# Fitting a minibinder to an arginine-rich site on a flavodoxin family protein

Arginine is a demanding partner: its charged tip needs water or polar groups, while its hydrocarbon stem can lie against nonpolar ones. This site on a flavodoxin family protein from Actinomycetota mixes many arginines with small, hydrophobic and acidic residues, and a 94-residue minibinder has to accommodate them all. Every structure and binding change described here comes from computation, not measurement.

Target sequence: MRVLILYETRRGFTLTVARAIRDELQRRGILATTAPLRSVDDGTVVAADALIVGTWVKGAIVAGVGPALGVQEGIARLPSLEGKRAAVFCTCDVAPRNTLDVLAVWLRRRGAEVTVGETFKRRKSLRQVPRFVDVVLEAFARAQANA

Starting binder: GYEIEMFNDDTGYGYAVDTDTGDQANVAQEGNTVYLNAGDYDLELDLDKPDIISVYDDEDNEKEIPSSDIDSSFSKEEIFTALIDAYEEAKAAQ

Here is the predicted structure of the unmutated complex.
């Protein structure tokens, strides 16, 4: 199984989460790579069996909270995701609101089977990444068995 | 002080923990940009211009601080250590 981790980062935190997920997958013997959502080439996306897509959370209490600007357009530019399993994550300081749900909707419109999602709050330990990877791999295996 | 708990030389990703406070500092590299996230600060280093470190606070205000110690001979882990030192100096100047 080849896993592609796509991210949109503001000051590097989403990138650090993406790299932590990649390193954990690789430690388990799974082929995993990271790429920026805005610049990933179509061939890399087509070759992936599964995607993990992450964004930082934009907005404030009085403004729209959701995926970072440009994420919707970045997902729309991807080749078809039919037949691909996906998981989502976001990074935030306080509250993600419905960011994971919005991200999942956009990926499903491209044909992906979005399975699970997780929020990573800034300043929290990344020691929880192995647990997220457990949940993701179990969900991906379940989705593959039902296909 | 901060001690590195995990570091991947291939990707430049790692984290360190302050043994007194338990606070975490994270580093990652993408292309020629190295990102450090620690405390209330985000630090950025452009490896094409390694004599200046950009420091962003929690309101996204930028300050530039000098770094004359970082050069092309530094390993990715040495860059991480240098960025931790820069963060600690920036924090102490508050």
């Amino acid at each position: 199984m080849r896993v592609l981790i796509l991210y949109e980062t503001r000051r590097g935190f989403t990138l650090t989460v993406a790299r932590a997920i990649r390193d954990e997958l690789q430690r388990r013997g799974i082929l995993a790579t990271t790429a920026p959502l805005r610049s990933v080439d179509d061939g890399t996306v087509v070759a992936a069996d599964a995607l993990i897509v992450g964004t930082w959370v934009k907005g404030a209490i009085v403004a729209g909270v959701g995926p970072a600007l440009g994420v919707q357009e970045g997902i729309a530019r991807l080749p078809s995701l039919e037949g691909k399993r996906a998981a989502v994550f976001c990074t935030c300081d306080v509250a993600p609101r419905n960011t994971l749900d919005v991200l999942a909707v956009w990926l499903r419109r491209r044909g992906a089977e979005v399975t699970v999602g997780e929020t990573f709050k800034r300043r929290k330990s990344l020691r929880q990444v192995p647990r997220f990877v457990d949940v993701v791999l179990e969900a991906f295996a379940r989705a593959q068995a039902n296909a | 002080g901060y001690e590195i708990e995990m570091f991947n030389d291939d990707t430049g990703y790692g984290y360190a923990v302050d043994t007194d406070t338990g606070d975490q500092a994270n580093v990652a590299q993408e292309g020629n940009t190295v990102y450090l996230n620690a405390g209330d600060y985000d630090l950025e280093l452009d490896l094409d211009k390694p004599d200046i470190i950009s420091v962003y606070d929690d309101e996204d205000n930028e300050k530039e601080i000098p770094s004359s110690d970082i050069d092309s001979s530094f390993s990715k882990e040495e860059i991480f250590t240098a960025l931790i030192d820069a963060y600690e100096e920036a924090k102490a100047a508050q």

Each mutant is made from, and compared with, the working design, meaning the best binder so far.

## The central strands and nearby loops

Q: The binder's A38, on strand 4, has no steady target contact, and its loop residue D40 only grazes target R123. What do A38R and D40L do together?

A: They are predicted to weaken binding, and no reliable pose emerges. Adding positive charge and removing an acid near target arginines may be unfavorable, but the two effects cannot be separated.

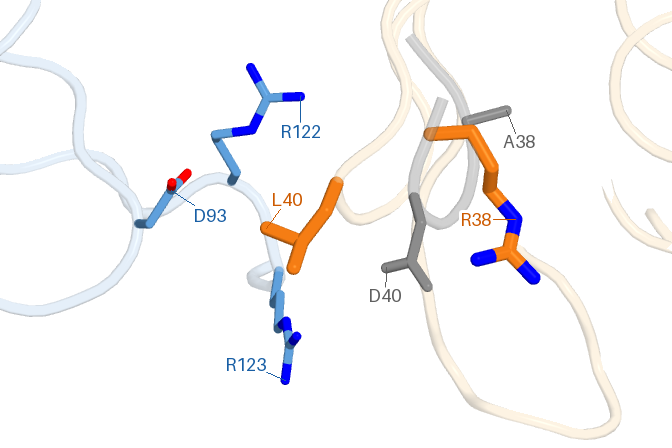
D40L and A38R are shown with old side chains in gray, new ones in orange, and target D93, R122 and R123 in blue. Each close-up shows one of several predicted models, with close polar atoms joined by dashes; some don't hold up in repeat predictions, and the text doesn't count them.

Q: On binder strand 3, V27 brushes target T16, while E30 rests against target Y7 and hydrogen-bonds to it. What about V27G with E30S?

A: Modelled binding weakens, and the binder's placement is uncertain. Glycine may loosen the strand, and serine may be too short to reach target Y7.

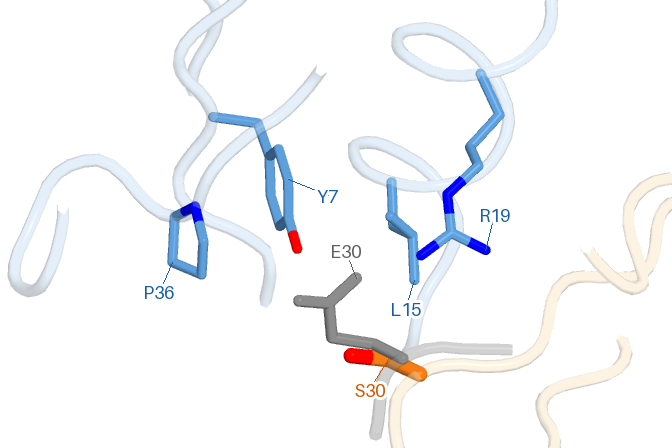
E30S is shown with target Y7, L15, R19 and P36.

Q: The binder's loop residue T11 lightly touches target R19, R22 and D23. How does T11K fare?

A: Predicted binding is essentially unchanged, so threonine stays. The lysine forms a salt bridge with target D23 and a backbone hydrogen bond with target R22. Among other rearrangements, binder N8 loses its hydrogen bond to target D23, so gains and losses may cancel.

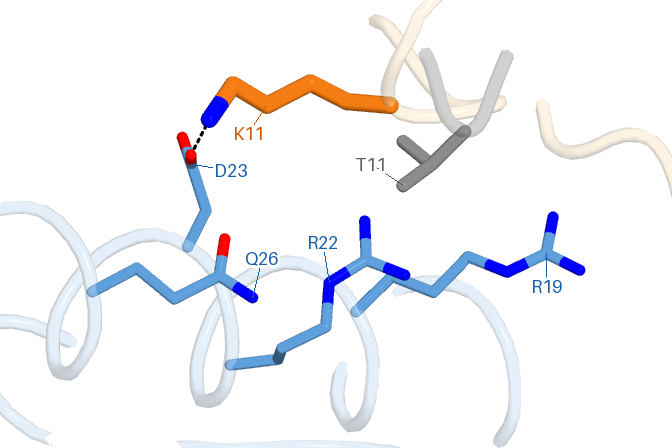
T11K is shown with target R19, R22, D23 and Q26.

Q: What if E30G alone removes the binder side chain that bonds to target Y7?

A: This mutant is predicted to weaken binding. It gives no dependable pose, but the lost contact, a more flexible strand, or both could be responsible.

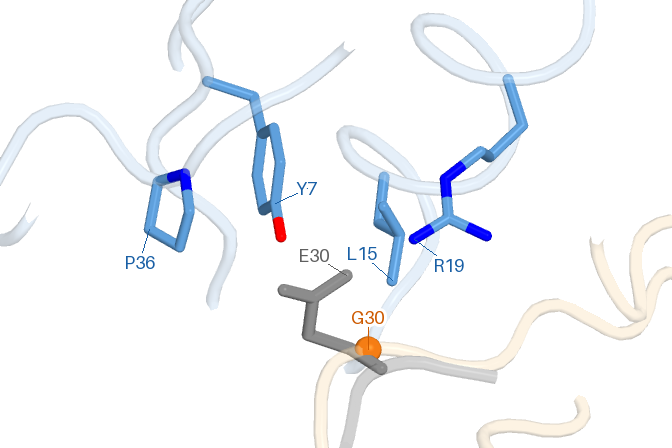
E30G is shown with target Y7, L15, R19 and P36.

Q: Binder Y35, on strand 4, lies against target R11, G12 and L15. What follows from Y35P?

A: Predicted binding falls sharply, with no trustworthy pose. Proline removes the aromatic surface and lacks the backbone NH used in strand pairing, so it probably disturbs both contact and sheet.

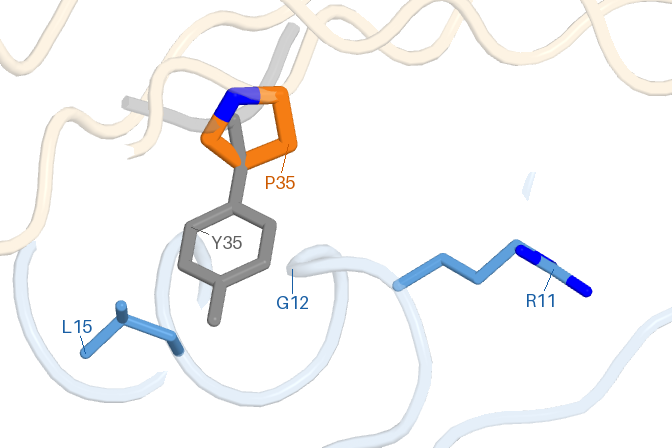
Y35P is shown with target R11, G12 and L15.

Q: On binder strand 3, Q24 touches target S125, and A28 sits against target L15 and T16. How do Q24Y and A28V fare together?

A: They are predicted to strengthen binding greatly, and this mutant becomes the working design. Y24 makes a backbone-to-backbone hydrogen bond with target R123, lies along K124 and S125, and bonds to R127. V28 adds target R19 to its contacts, while binder E30 loses its bond to target Y7. Valine suits strands and may fill the space against the helix better, though neither replacement is tested alone.

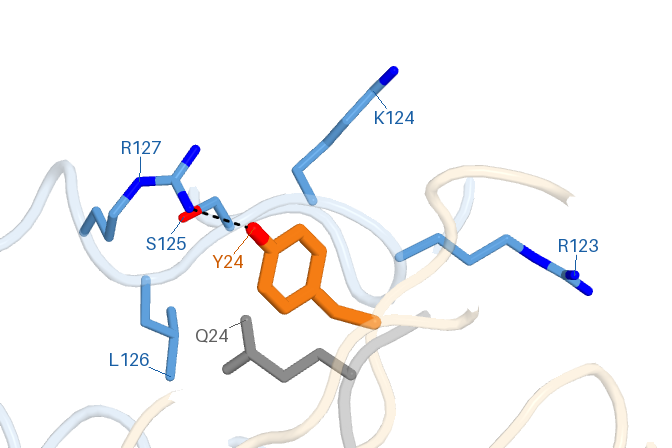
Q24Y is shown with target R123, K124, S125, L126 and R127.

## Around the target's arginine loops

Q: Binder D60, on strand 7, forms salt bridges with target R10 and R11. What does D60W do?

A: It is predicted to weaken binding substantially. Tryptophan leans on target R10 and W56, but both salt bridges disappear. Its bulk apparently cannot make up for the lost charge pairing.

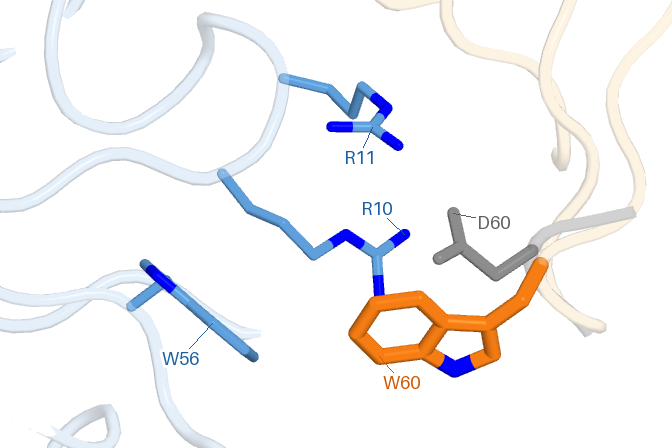
D60W is shown with target R10, R11 and W56.

Q: Binder E30 now touches target L15 and pairs with R19, while binder A38 skims target R122. What happens with E30K and A38Q?

A: Computed binding is much weaker, and the pose is unresolved. Lysine may repel target R19, although the glutamine could also contribute.

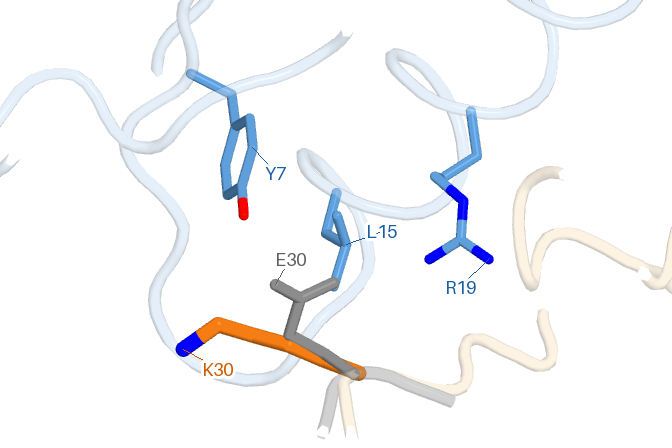
E30K is overlaid on the earlier design's pose, beside target Y7, L15 and R19.

Q: Binder N37, on strand 4, hydrogen-bonds to the target backbone at R11 and F13 and rests on F13. What comes of N37D?

A: A large loss of binding is predicted. Aspartate gains a salt bridge with target R122, but the backbone bonds vanish, as does the one between binder Y41 and target R122. The likely lesson is that asparagine's amide donates hydrogen bonds, which a carboxylate cannot do.

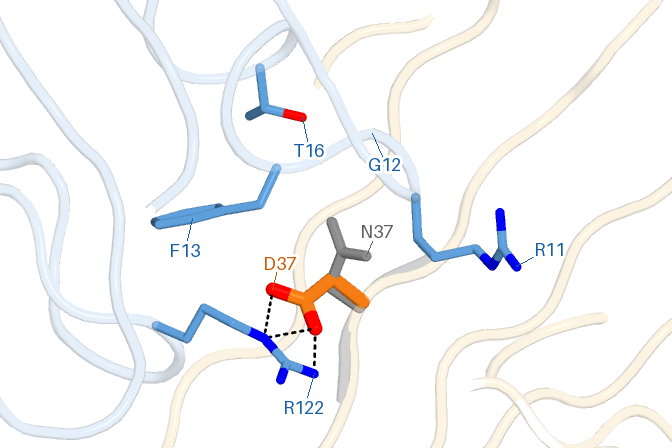
N37D is shown with target R11, G12, F13, T16 and R122.

## The target's helix face and its borders

Q: Binder M6, on strand 1, makes no lasting contact with the target. What is the effect of M6Y?

A: The replacement is predicted to strengthen binding and joins the working design. Tyrosine makes no steady contact here either, so the contacts do not explain the gain.

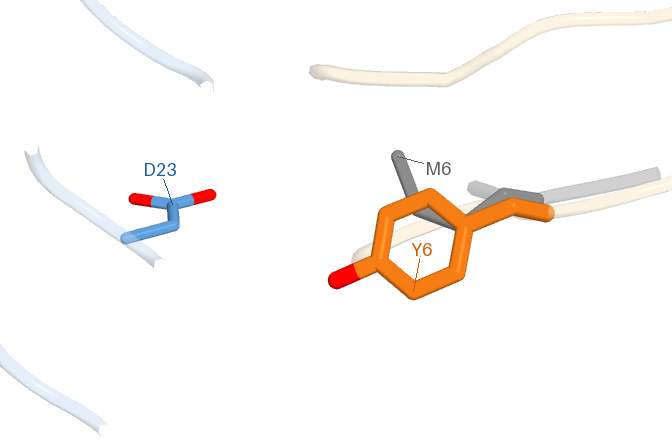
M6Y is shown with target D23.

Q: Binder Y13, on strand 2, covers target T16, A20 and L126, while binder Y24 engages target R123, K124, S125 and R127. What about Y13F with Y24K?

A: Predicted binding strengthens, and both are carried forward. Binder F13 adds contact with target R19, whereas K24 keeps only target S125. Elsewhere, binder Y6 bonds to target D23, and binder N26 and V28 gain contacts with target T16 and G12, respectively. Dropping the hydroxyl at position 13 may let the sheet settle against the helix, but either replacement could be responsible.

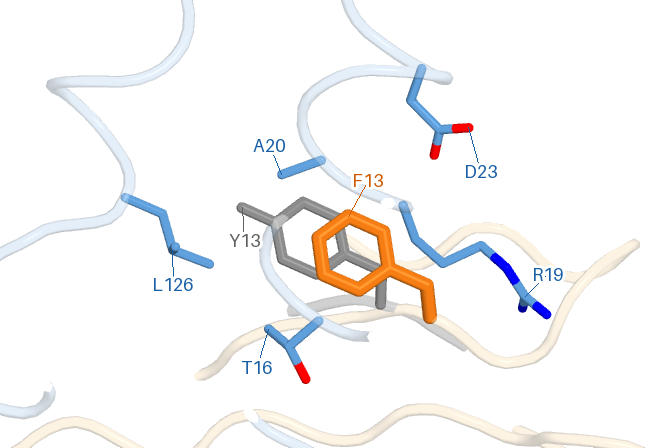
Y13F is shown with target T16, R19, A20, D23 and L126.

Q: The binder's loop residue D40 now forms a salt bridge with target R123. How does D40T fare?

A: Modelled binding hardly moves, and aspartate stays. Threonine merely grazes target R122, suggesting that the lost bridge contributes little, perhaps because water competes for it.

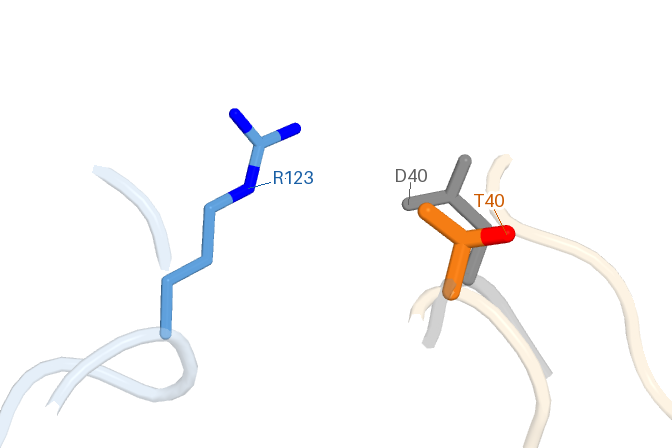
D40T is shown with target R123.

Q: Binder N8, on strand 1, hydrogen-bonds to target D23. What does N8S do?

A: It is predicted to weaken binding severely. Serine scarcely reaches target D23, and binder G39 loses a backbone hydrogen bond to target R122. Asparagine's extra length seems to matter.

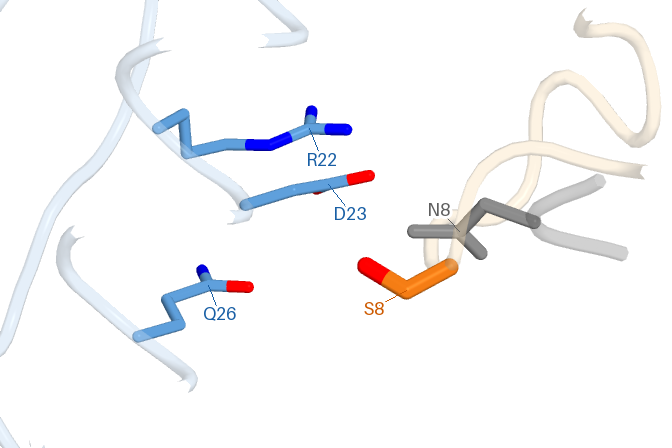
N8S is shown with target R22, D23 and Q26.

Q: Binder Y41, on strand 5, makes a backbone hydrogen bond with target R122. What happens with Y41D?

A: Binding is predicted to weaken. The backbone bond survives and binder T11 gains contacts with target R19, so the interface offers no clear explanation. Aspartate may simply support the strand less well.

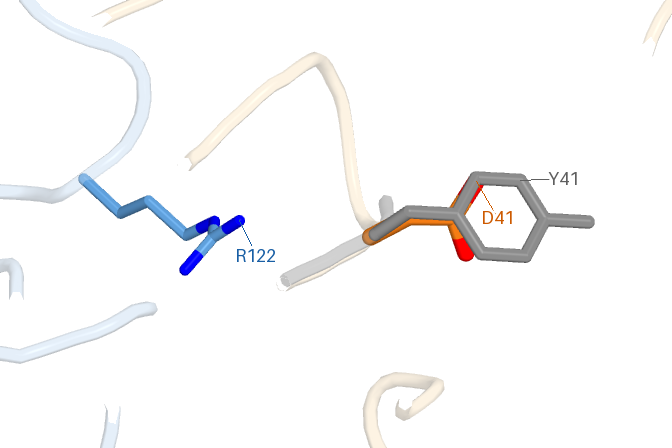
Y41D is shown with target R122.

Q: Binder N26, on strand 3, sits against target T16. What follows from N26M?

A: Computed binding drops steeply. The pose shifts, methionine meets target P130, and binder F13, V28 and G39 lose contacts with target L126, G12 and R122, respectively. The longer side chain may not fit the original space.

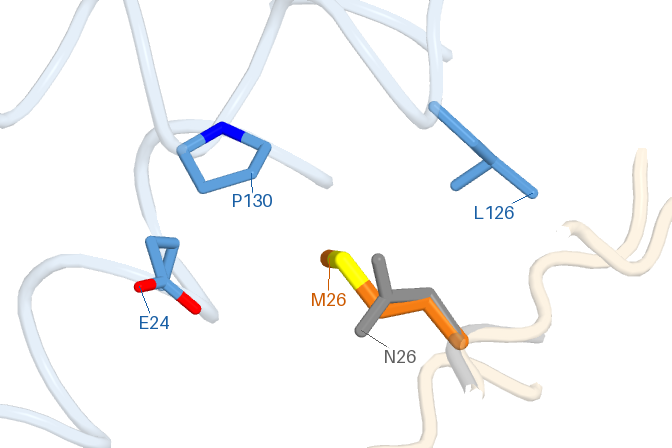
N26M is shown with target E24, L126 and P130, with the old binder overlaid on the new pose.

Q: In this working design, binder E30 hydrogen-bonds to target Y7 and touches both Y7 and L15. What does E30G do in this setting?

A: Much weaker binding is predicted. The binder adopts a different pose, with G30 faintly touching target G43, T44 and A47. Glutamate probably helps hold strand 3 in position on the target.

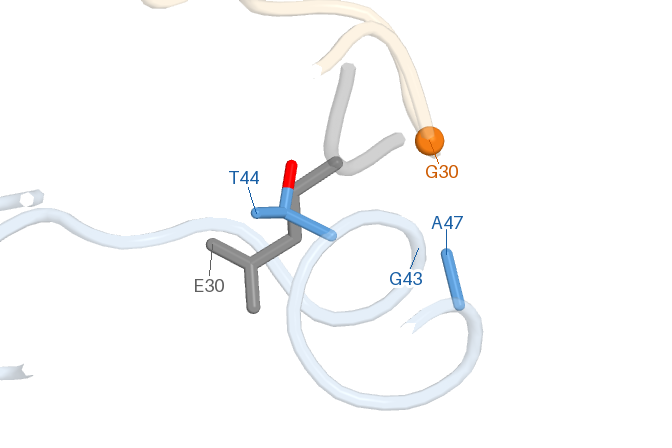
E30G is shown with target G43, T44 and A47, with the old binder overlaid on the new pose.

## The whole interface

The best design carries M6Y, Y13F, Q24K and A28V, and is predicted to bind far more strongly than the starting binder.

Final binder: GYEIEYFNDDTGFGYAVDTDTGDKANVVQEGNTVYLNAGDYDLELDLDKPDIISVYDDEDNEKEIPSSDIDSSFSKEEIFTALIDAYEEAKAAQ

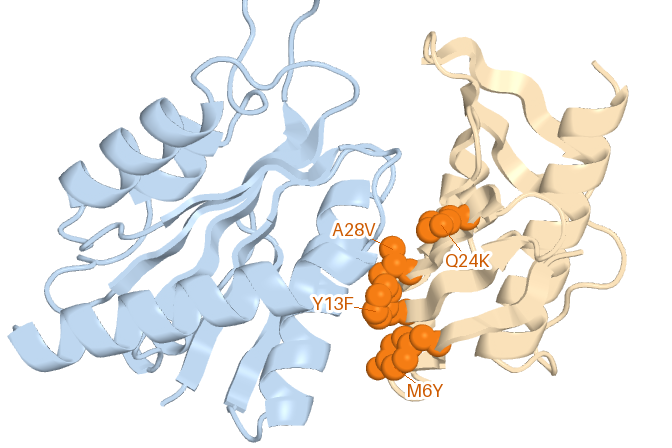
The final complex is shown with the target in pale blue, the binder in pale orange, and side chains that differ from the start as orange spheres.

The predictions favor a nonpolar center, with binder F13 and V28 against the target helix around T16 and R19, although each arrives alongside another replacement. They also favor tyrosine at binder positions 6, 35 and 41, and compact amides at 8, 26 and 37, where N8 reaches target D23 and N37 bonds to the target's backbone.

Acids are favored at particular spots: binder D60 beside target R10 and R11, and binder E30 beside target Y7. The binder's D42 and E44 also pair with arginines but are untested, while its loop positions 11 and 40 tolerate the single replacements tried.

The predictions argue against proline or glycine in the contacting strands, a shorter side chain at binder position 8 or a longer one at 26. They also discourage adding acids merely because the target is rich in arginine, since aspartate at binder position 37 or 41 weakens modelled binding.